Client: The site on this actinomycete dihydrofolate reductase is crowded with acidic side chains. How can an antibody Fv pair with those charges while also satisfying exposed backbone and an aromatic ring?

Target: MTFSATVFIGTSLDGYIARPDDDIEWLNSRGEKAGDLGFDLGFTEFLDSVDAVIMGRNTYDKVVGFGEENWHYDGRHVGVLSTTLPEDADPRITVYRDIDSLLTDLDQRGIKHVYPDGGRLIQSFIRAGRVDAFIISIAPVLIGAGHRLFGELTKDIPLRLDSTADLGGFAQLRYTLEK

Starting Fv: VH: DVQLQESGPSLVKPSQTLSLTCSVTGDSISSGSWSWIRKFPGNRLEYMGYVKYRGGTRYNPSLKSRISITRDTSKNQYYLDLNSVTTEDTATYYCANPFMKYWGQGTLVTVSA VL: DIVLTQSPATLSVTPGNSVSLSCRASQSLDLGFHWYQQKSHESPRLLIKFISESVSGIPSRFSGSGSGTDFTLSINSVETEDFGMYFCQQSLKFPRTFGGGTKLEIK

Computed backbone of the complex, before any changes:
Amino acid sequence: MTFSATVFIGTSLDGYIARPDDDIEWLNSRGEKAGDLGFDLGFTEFLDSVDAVIMGRNTYDKVVGFGEENWHYDGRHVGVLSTTLPEDADPRITVYRDIDSLLTDLDQRGIKHVYPDGGRLIQSFIRAGRVDAFIISIAPVLIGAGHRLFGELTKDIPLRLDSTADLGGFAQLRYTLEK
Amino acid sequence: DVQLQESGPSLVKPSQTLSLTCSVTGDSISSGSWSWIRKFPGNRLEYMGYVKYRGGTRYNPSLKSRISITRDTSKNQYYLDLNSVTTEDTATYYCANPFMKYWGQGTLVTVSA
Amino acid sequence: DIVLTQSPATLSVTPGNSVSLSCRASQSLDLGFHWYQQKSHESPRLLIKFISESVSGIPSRFSGSGSGTDFTLSINSVETEDFGMYFCQQSLKFPRTFGGGTKLEIK
């Protein structure tokens, strides 16, 4: 293993990352209000420490759809896991067809810190044993249904709590894997 | 809540520089990206350009390098300078944040002798 | 630049009726397509993002649909506060561009 991977993500108090229809306005609107502290729940600072960002096709499509001025990954390796996106669709990215080739390529590039984004991708990294840390920002809301951050595990994965913070009403929790 | 407010002169003479300020409250301009848009008589909207996190800028080629967008994070303000204006630059000027969800109320600038 | 062509230029409607506004792009836009409303003497307001996604604070009578180059804004049961200008916008290619607008007015 040549890299560490950190999950950085927001959830509802009841553990969802999106509504069933992928709506996240309940999270975004609260994050906007929290941003009065001159930071975006620590995301800009976190991203400064990251050498590679990995995302799925749906996340990629939205990032592009925000417009180029909202592309904040300059200076980082950007990987998109997709079976349908053409490999030459975007010179800013590398397209990967499966998780195993992705993980192998990240190791070969000498990348040190990886940010996997998106629930399915995060769960794939966890199942592969390739996530080392979690930074979870819990919004002060219950939404009752939706897509969970975490999926099924065959064994418990022990974690160590590193810190907690109140950031504009979000409870931000930092965990690392317990060895 | 995020609010944006344009300020500056309402009348500018041809060949002068049009200078506007956008004051932002309820969010910090030290992250994200921040835009200027103008609306001509006749309801045509034109995206002028942006300044983003780390100070990077990009401008609509239609403005032929007459445009400069800058910011002062200590004042939470960003600025538009448009050089060598003509009467064709008469428009309502808006500032807006990334994704263009929040807009200022707009300021009409007339370019006239 | 990507050209957006809106039609019709003006749409007269009696409150309570439903309408559809059209926007056609000069090339495929994927998700980089949005709708704005601008009432007289107001700034533009984001109505629909990413073709069909709702925006917080926007009435549910507004909906968007389409794909590729053809997009539609639908207003179910138009209310008197809905009269004004409607613009489409693309964000896929710099610079962002807007359609020429559709004026929604009382019949």

Consultant: It starts with lysines and arginines facing the acids, polar groups meeting the backbone, and phenylalanines against the ring. All structures and outcomes here are model predictions, plausible but unverified by measurement. Numbering is sequential along each chain. H: and L: mark the binder's heavy and light chains, and unprefixed residues are the target's. Each step builds on the best design so far, the baseline.

Client: Does H:P98G + L:V55E + L:L92I make a better binder?

Consultant: Yes, a better one by prediction, and it becomes the baseline. In CDR-H3, H:Gly98 hydrogen-bonds through its backbone to Asn70, which proline only grazed. L:Ile92 settles against Val64, and H:Tyr53 now meets His72, while L:Glu55 makes no lasting contact. A closer fit may explain the gain, but no replacement can be singled out.

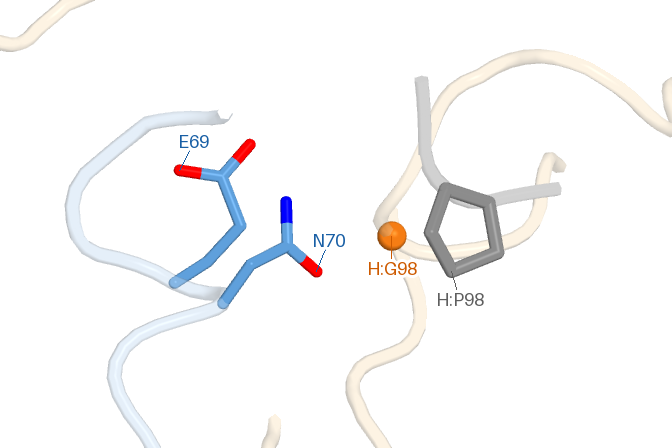
H:P98G beside Glu69 and Asn70, with the old side chain gray, the new one orange and target residues blue. Here and below, any dashes link polar atoms that lie close in one sampled model; the discussion ignores those that don't recur across predictions.

Client: Will H:R58L + H:G98M + L:S91L bind worse?

Consultant: Yes, far worse in the model, which cannot place it reliably. Leucine can reproduce neither H:Arg58's salt bridge to Glu68 nor L:Ser91's hydrogen bond to the Gly65 backbone. Methionine also adds bulk beside Asn70.

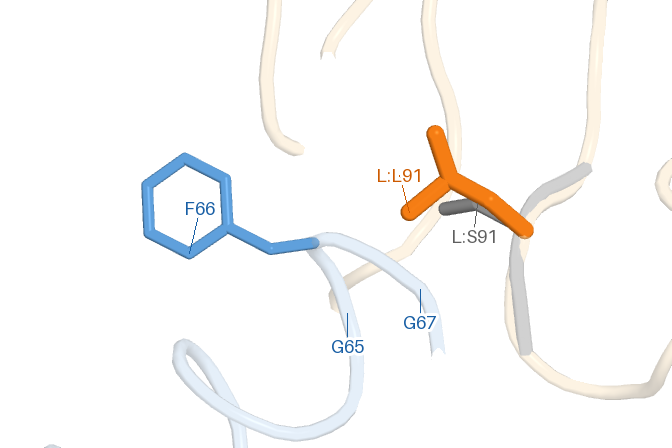
L:S91L overlaid on the baseline pose near Gly65, Phe66 and Gly67.

Client: Rate L:L31R + L:F50L + L:S91L.

Consultant: Most likely very harmful, with no dependable binding pose predicted. L:Leu31 lay against Asp61 and Lys62, so arginine there could meet attraction and repulsion together. L:Phe50's ring, which covered Lys62, Gly65 and Phe66, is gone, as is the L:Ser91 hydroxyl.

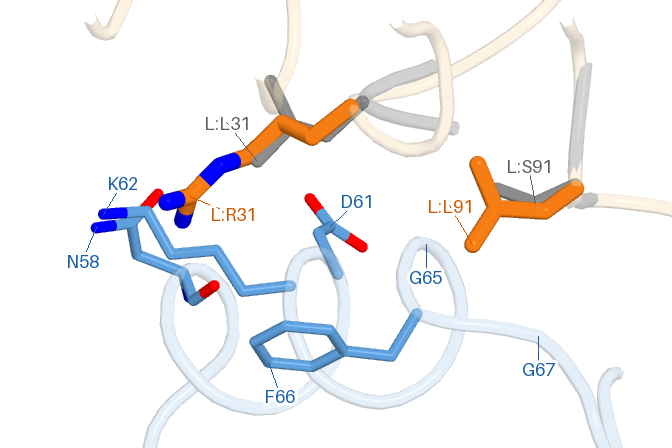
L:L31R and L:S91L overlaid on the baseline pose near Asp61, Lys62 and Gly65.

Client: Would H:W34Y + H:R58K + H:G98P hurt the grip?

Consultant: No, predicted binding holds steady, and the baseline stays. H:Lys58 keeps the salt bridge to Glu68, suggesting that either positive side chain can serve. H:Tyr34, like tryptophan, has no stable contact. Both H:Gly98 and H:Ser33 lose their hydrogen bonds to Asn70, so those appear dispensable in this combination.

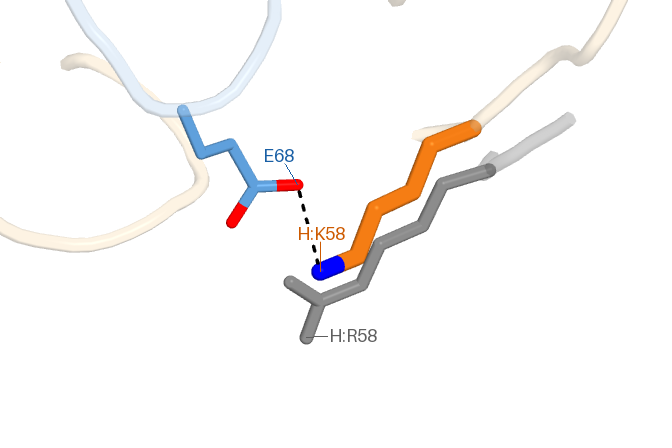
H:R58K beside Glu68.

Client: Is L:G32D + L:S91R + L:F94N a better binder?

Consultant: No, it is predicted to be far poorer, and its placement is uncertain. L:Gly32 and L:Ser91 were small residues next to Gly65, where larger, charged ones may not fit. Asparagine also gives up L:Phe94's broad surface against Glu68.

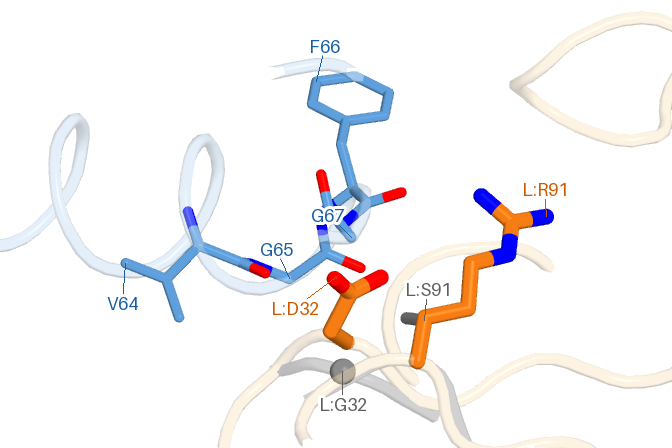
L:S91R and L:G32D overlaid on the baseline pose near Val64, Gly65, Phe66 and Gly67.

Client: Is H:F99Y + L:F50A + L:S91Y going to bind worse?

Consultant: Yes, much worse by prediction, with no convincing pose. H:Phe99 rested on Phe66 and Asn70, and tyrosine preserves its ring. The likelier culprits are alanine stripping away L:Phe50's ring and a bulky tyrosine displacing L:Ser91 beside Gly65.

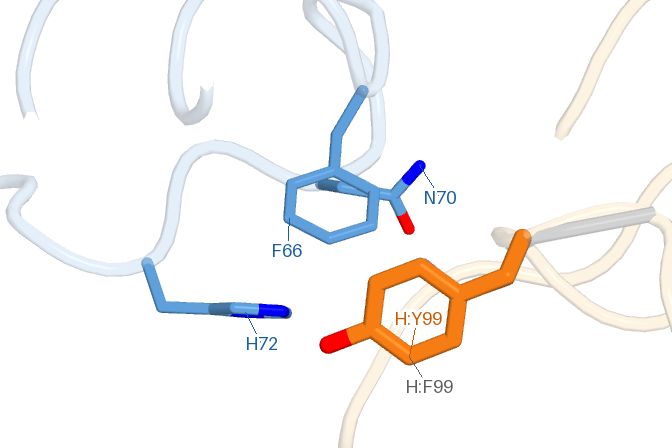
H:F99Y overlaid on the baseline pose near Phe66, Asn70 and His72.

Client: How do you rate H:S33P + L:L31Q + L:F94Y?

Consultant: Harmful, the model suggests. H:Pro33 lies against Glu69 and Asn70 but cannot donate serine's hydrogen bonds to them. L:Gln31 keeps Asp61 and loses Lys62, while L:Tyr94 still meets Glu68. A new contact between L:Ser56 and Glu25 apparently does not compensate.

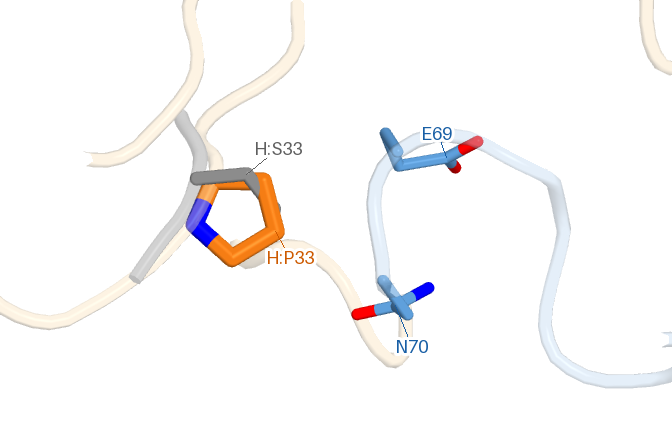
H:S33P beside Glu69 and Asn70.

Client: Would H:K52G + H:F99S + L:R96P weaken the hold?

Consultant: Yes, severely in the prediction, which finds no trustworthy arrangement. H:Lys52 bound Asp74 and the Trp71 backbone, and L:Arg96 bound Glu69 and the Phe66 backbone. Each therefore paired with an acid while also donating a hydrogen bond, which glycine and proline cannot match. The H:Phe99 ring on Phe66 disappears too.

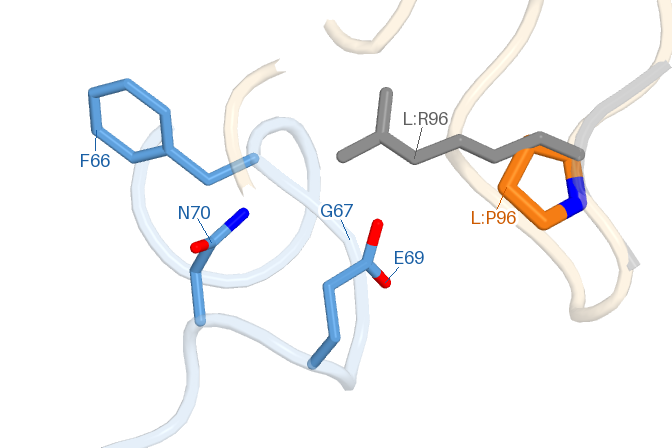
L:R96P overlaid on the baseline pose near Phe66, Gly67, Glu69 and Asn70.

Client: Does H:Y53R + H:G56E + L:E53Q improve on the baseline?

Consultant: Yes, it is the better predicted binder and takes over as baseline. In CDR-H2, H:Arg53 trades tyrosine's His72 contact for a light touch on Thr44 and Asp48, and H:Lys52 gains contact with Glu69. L:Gln53 forfeits a salt bridge to Lys62 but removes a negative charge near Asp21, Asp22 and Asp23. Both replacements could suit an acidic surface. However, H:Glu56 puts a like charge near Asp74, so the contacts only partly explain the result.

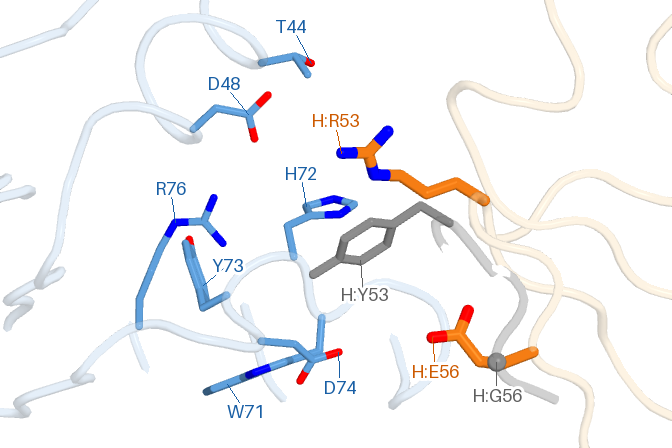
H:Y53R and H:G56E near Thr44, Asp48, His72, Asp74 and Arg76.

Client: Will H:S33T + L:S91G + L:F94W bind less well?

Consultant: Yes, far less well in the model, and no pose is credible. Threonine keeps H:Ser33's hydroxyl but adds a methyl near Glu69, and tryptophan enlarges the ring beside Glu68. Glycine removes L:Ser91's side chain, hinting that smallness alone is not enough next to Gly65.

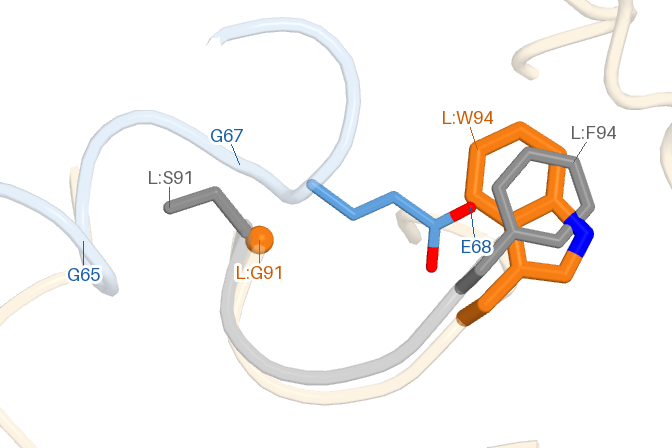
L:S91G and L:F94W overlaid on the baseline pose near Gly65, Gly67 and Glu68.

Client: Rate H:W34Y + H:F99Y + L:K49Y.

Consultant: Most likely beneficial to predicted binding, so this is the new baseline. H:Tyr99 keeps the contacts with Phe66 and Asn70, and H:Tyr34 has no steady target partner. Framework L:Tyr49 gives up lysine's salt bridge to Glu25, which now hydrogen-bonds to L:Ser56. H:Tyr47 gains a hydrogen bond to Glu69, while those from H:Ser33 to Asn70 and L:His34 to Gly65 vanish. These trades offer no clear explanation.

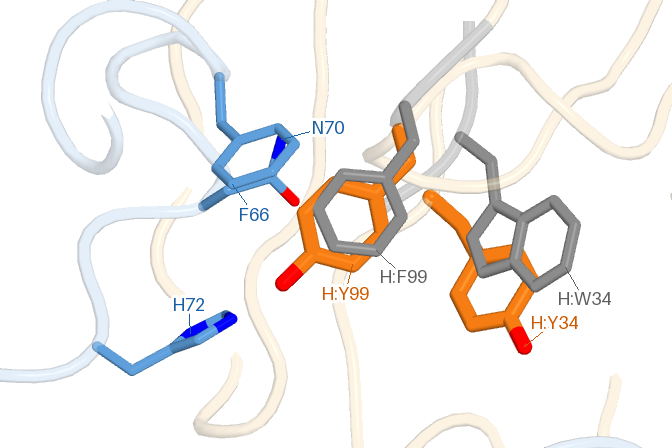
H:F99Y and H:W34Y, shown with Phe66, Asn70 and His72.

Client: Would H:R54V + L:F50I + L:F94I hurt the grip?

Consultant: Yes, predicted binding drops sharply, and the pose becomes unreliable. Valine removes H:Arg54's salt bridge to Asp48, along with its like-charge approach to Arg76. The isoleucines remain hydrophobic, but their branched shapes may fit poorly where flat rings lay against Phe66 and Glu68.

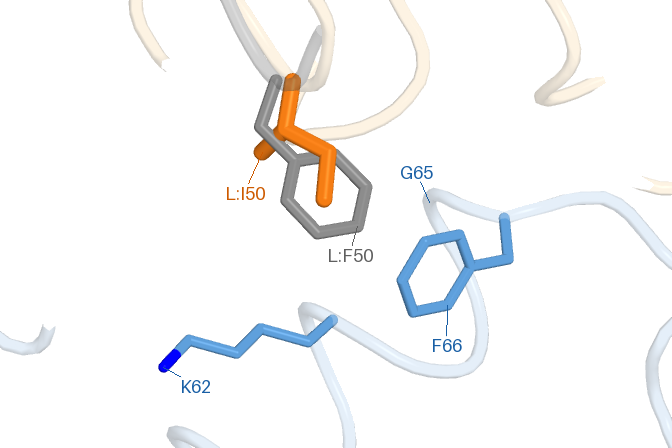
L:F50I overlaid on the baseline pose near Lys62, Gly65 and Phe66.

Client: Is H:R54L + L:S91G + L:I92F the better binder?

Consultant: No, it is expected to be much poorer, with no settled pose. The Asp48 salt bridge from H:Arg54 and the Gly65 hydrogen bond from L:Ser91 both lose their donors. Phenylalanine adds bulk where L:Ile92 only brushed Val64 and Gly65.

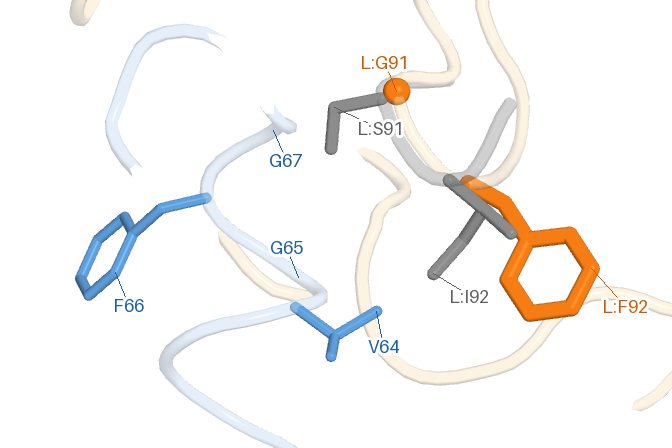
L:S91G and L:I92F overlaid on the baseline pose near Val64, Gly65, Phe66 and Gly67.

Client: Is H:Y50S + H:R58Y + L:R96K going to bind worse?

Consultant: Yes, worse by prediction. Glu68 loses both its hydrogen bond from H:Tyr50 and its salt bridge from H:Arg58, although H:Tyr58 lies against it. L:Lys96 keeps the Glu69 salt bridge but drops the Phe66 backbone bond, and H:Tyr47 lets go of Glu69. New contacts, from L:Ser91 to Gly67 and L:Phe94 to Glu69, seem a poor exchange for those polar partners.

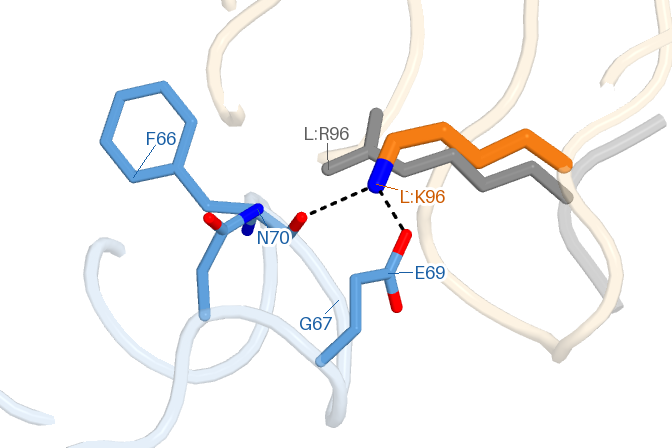
L:R96K beside Phe66, Gly67, Glu69 and Asn70.

Client: Which design comes out best?

Consultant: The one combining H:W34Y + H:Y53R + H:G56E + H:P98G + H:F99Y + L:K49Y + L:E53Q + L:V55E + L:L92I. It is predicted to bind far better than the start, with a confidently modelled interface.

Final Fv: VH: DVQLQESGPSLVKPSQTLSLTCSVTGDSISSGSYSWIRKFPGNRLEYMGYVKRRGETRYNPSLKSRISITRDTSKNQYYLDLNSVTTEDTATYYCANGYMKYWGQGTLVTVSA VL: DIVLTQSPATLSVTPGNSVSLSCRASQSLDLGFHWYQQKSHESPRLLIYFISQSESGIPSRFSGSGSGTDFTLSINSVETEDFGMYFCQQSIKFPRTFGGGTKLEIK

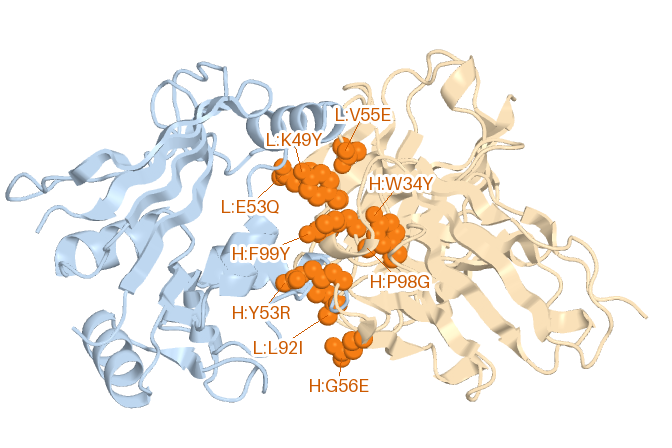
The final complex, with the target pale blue, the binder pale orange and side chains that differ from the start as orange spheres.

Client: What does this target want from a binder?

Consultant: The predictions favor positive side chains facing its acids: H:Lys52 at Asp74, H:Arg53 and H:Arg54 at Asp48, arginine or lysine in H:58 at Glu68, L:Arg96 at Glu69 and H:Lys101 at Glu32. They favor hydrogen-bond donors along the stretch from Gly65 to Glu69, namely L:Ser91, L:Arg96, H:Tyr50 and H:Ser33. Flat rings suit L:Phe50 and H:Tyr99 against Phe66, and L:Phe94 against Glu68.

Avoid trading those charges and donors for nonpolar groups, or those rings for small or branched side chains. Above all, the predictions favor leaving L:Ser91 alone, since every variant replacing it, with a larger or smaller residue, fares far worse. Replacements always come in groups here, so each positional preference remains an inference.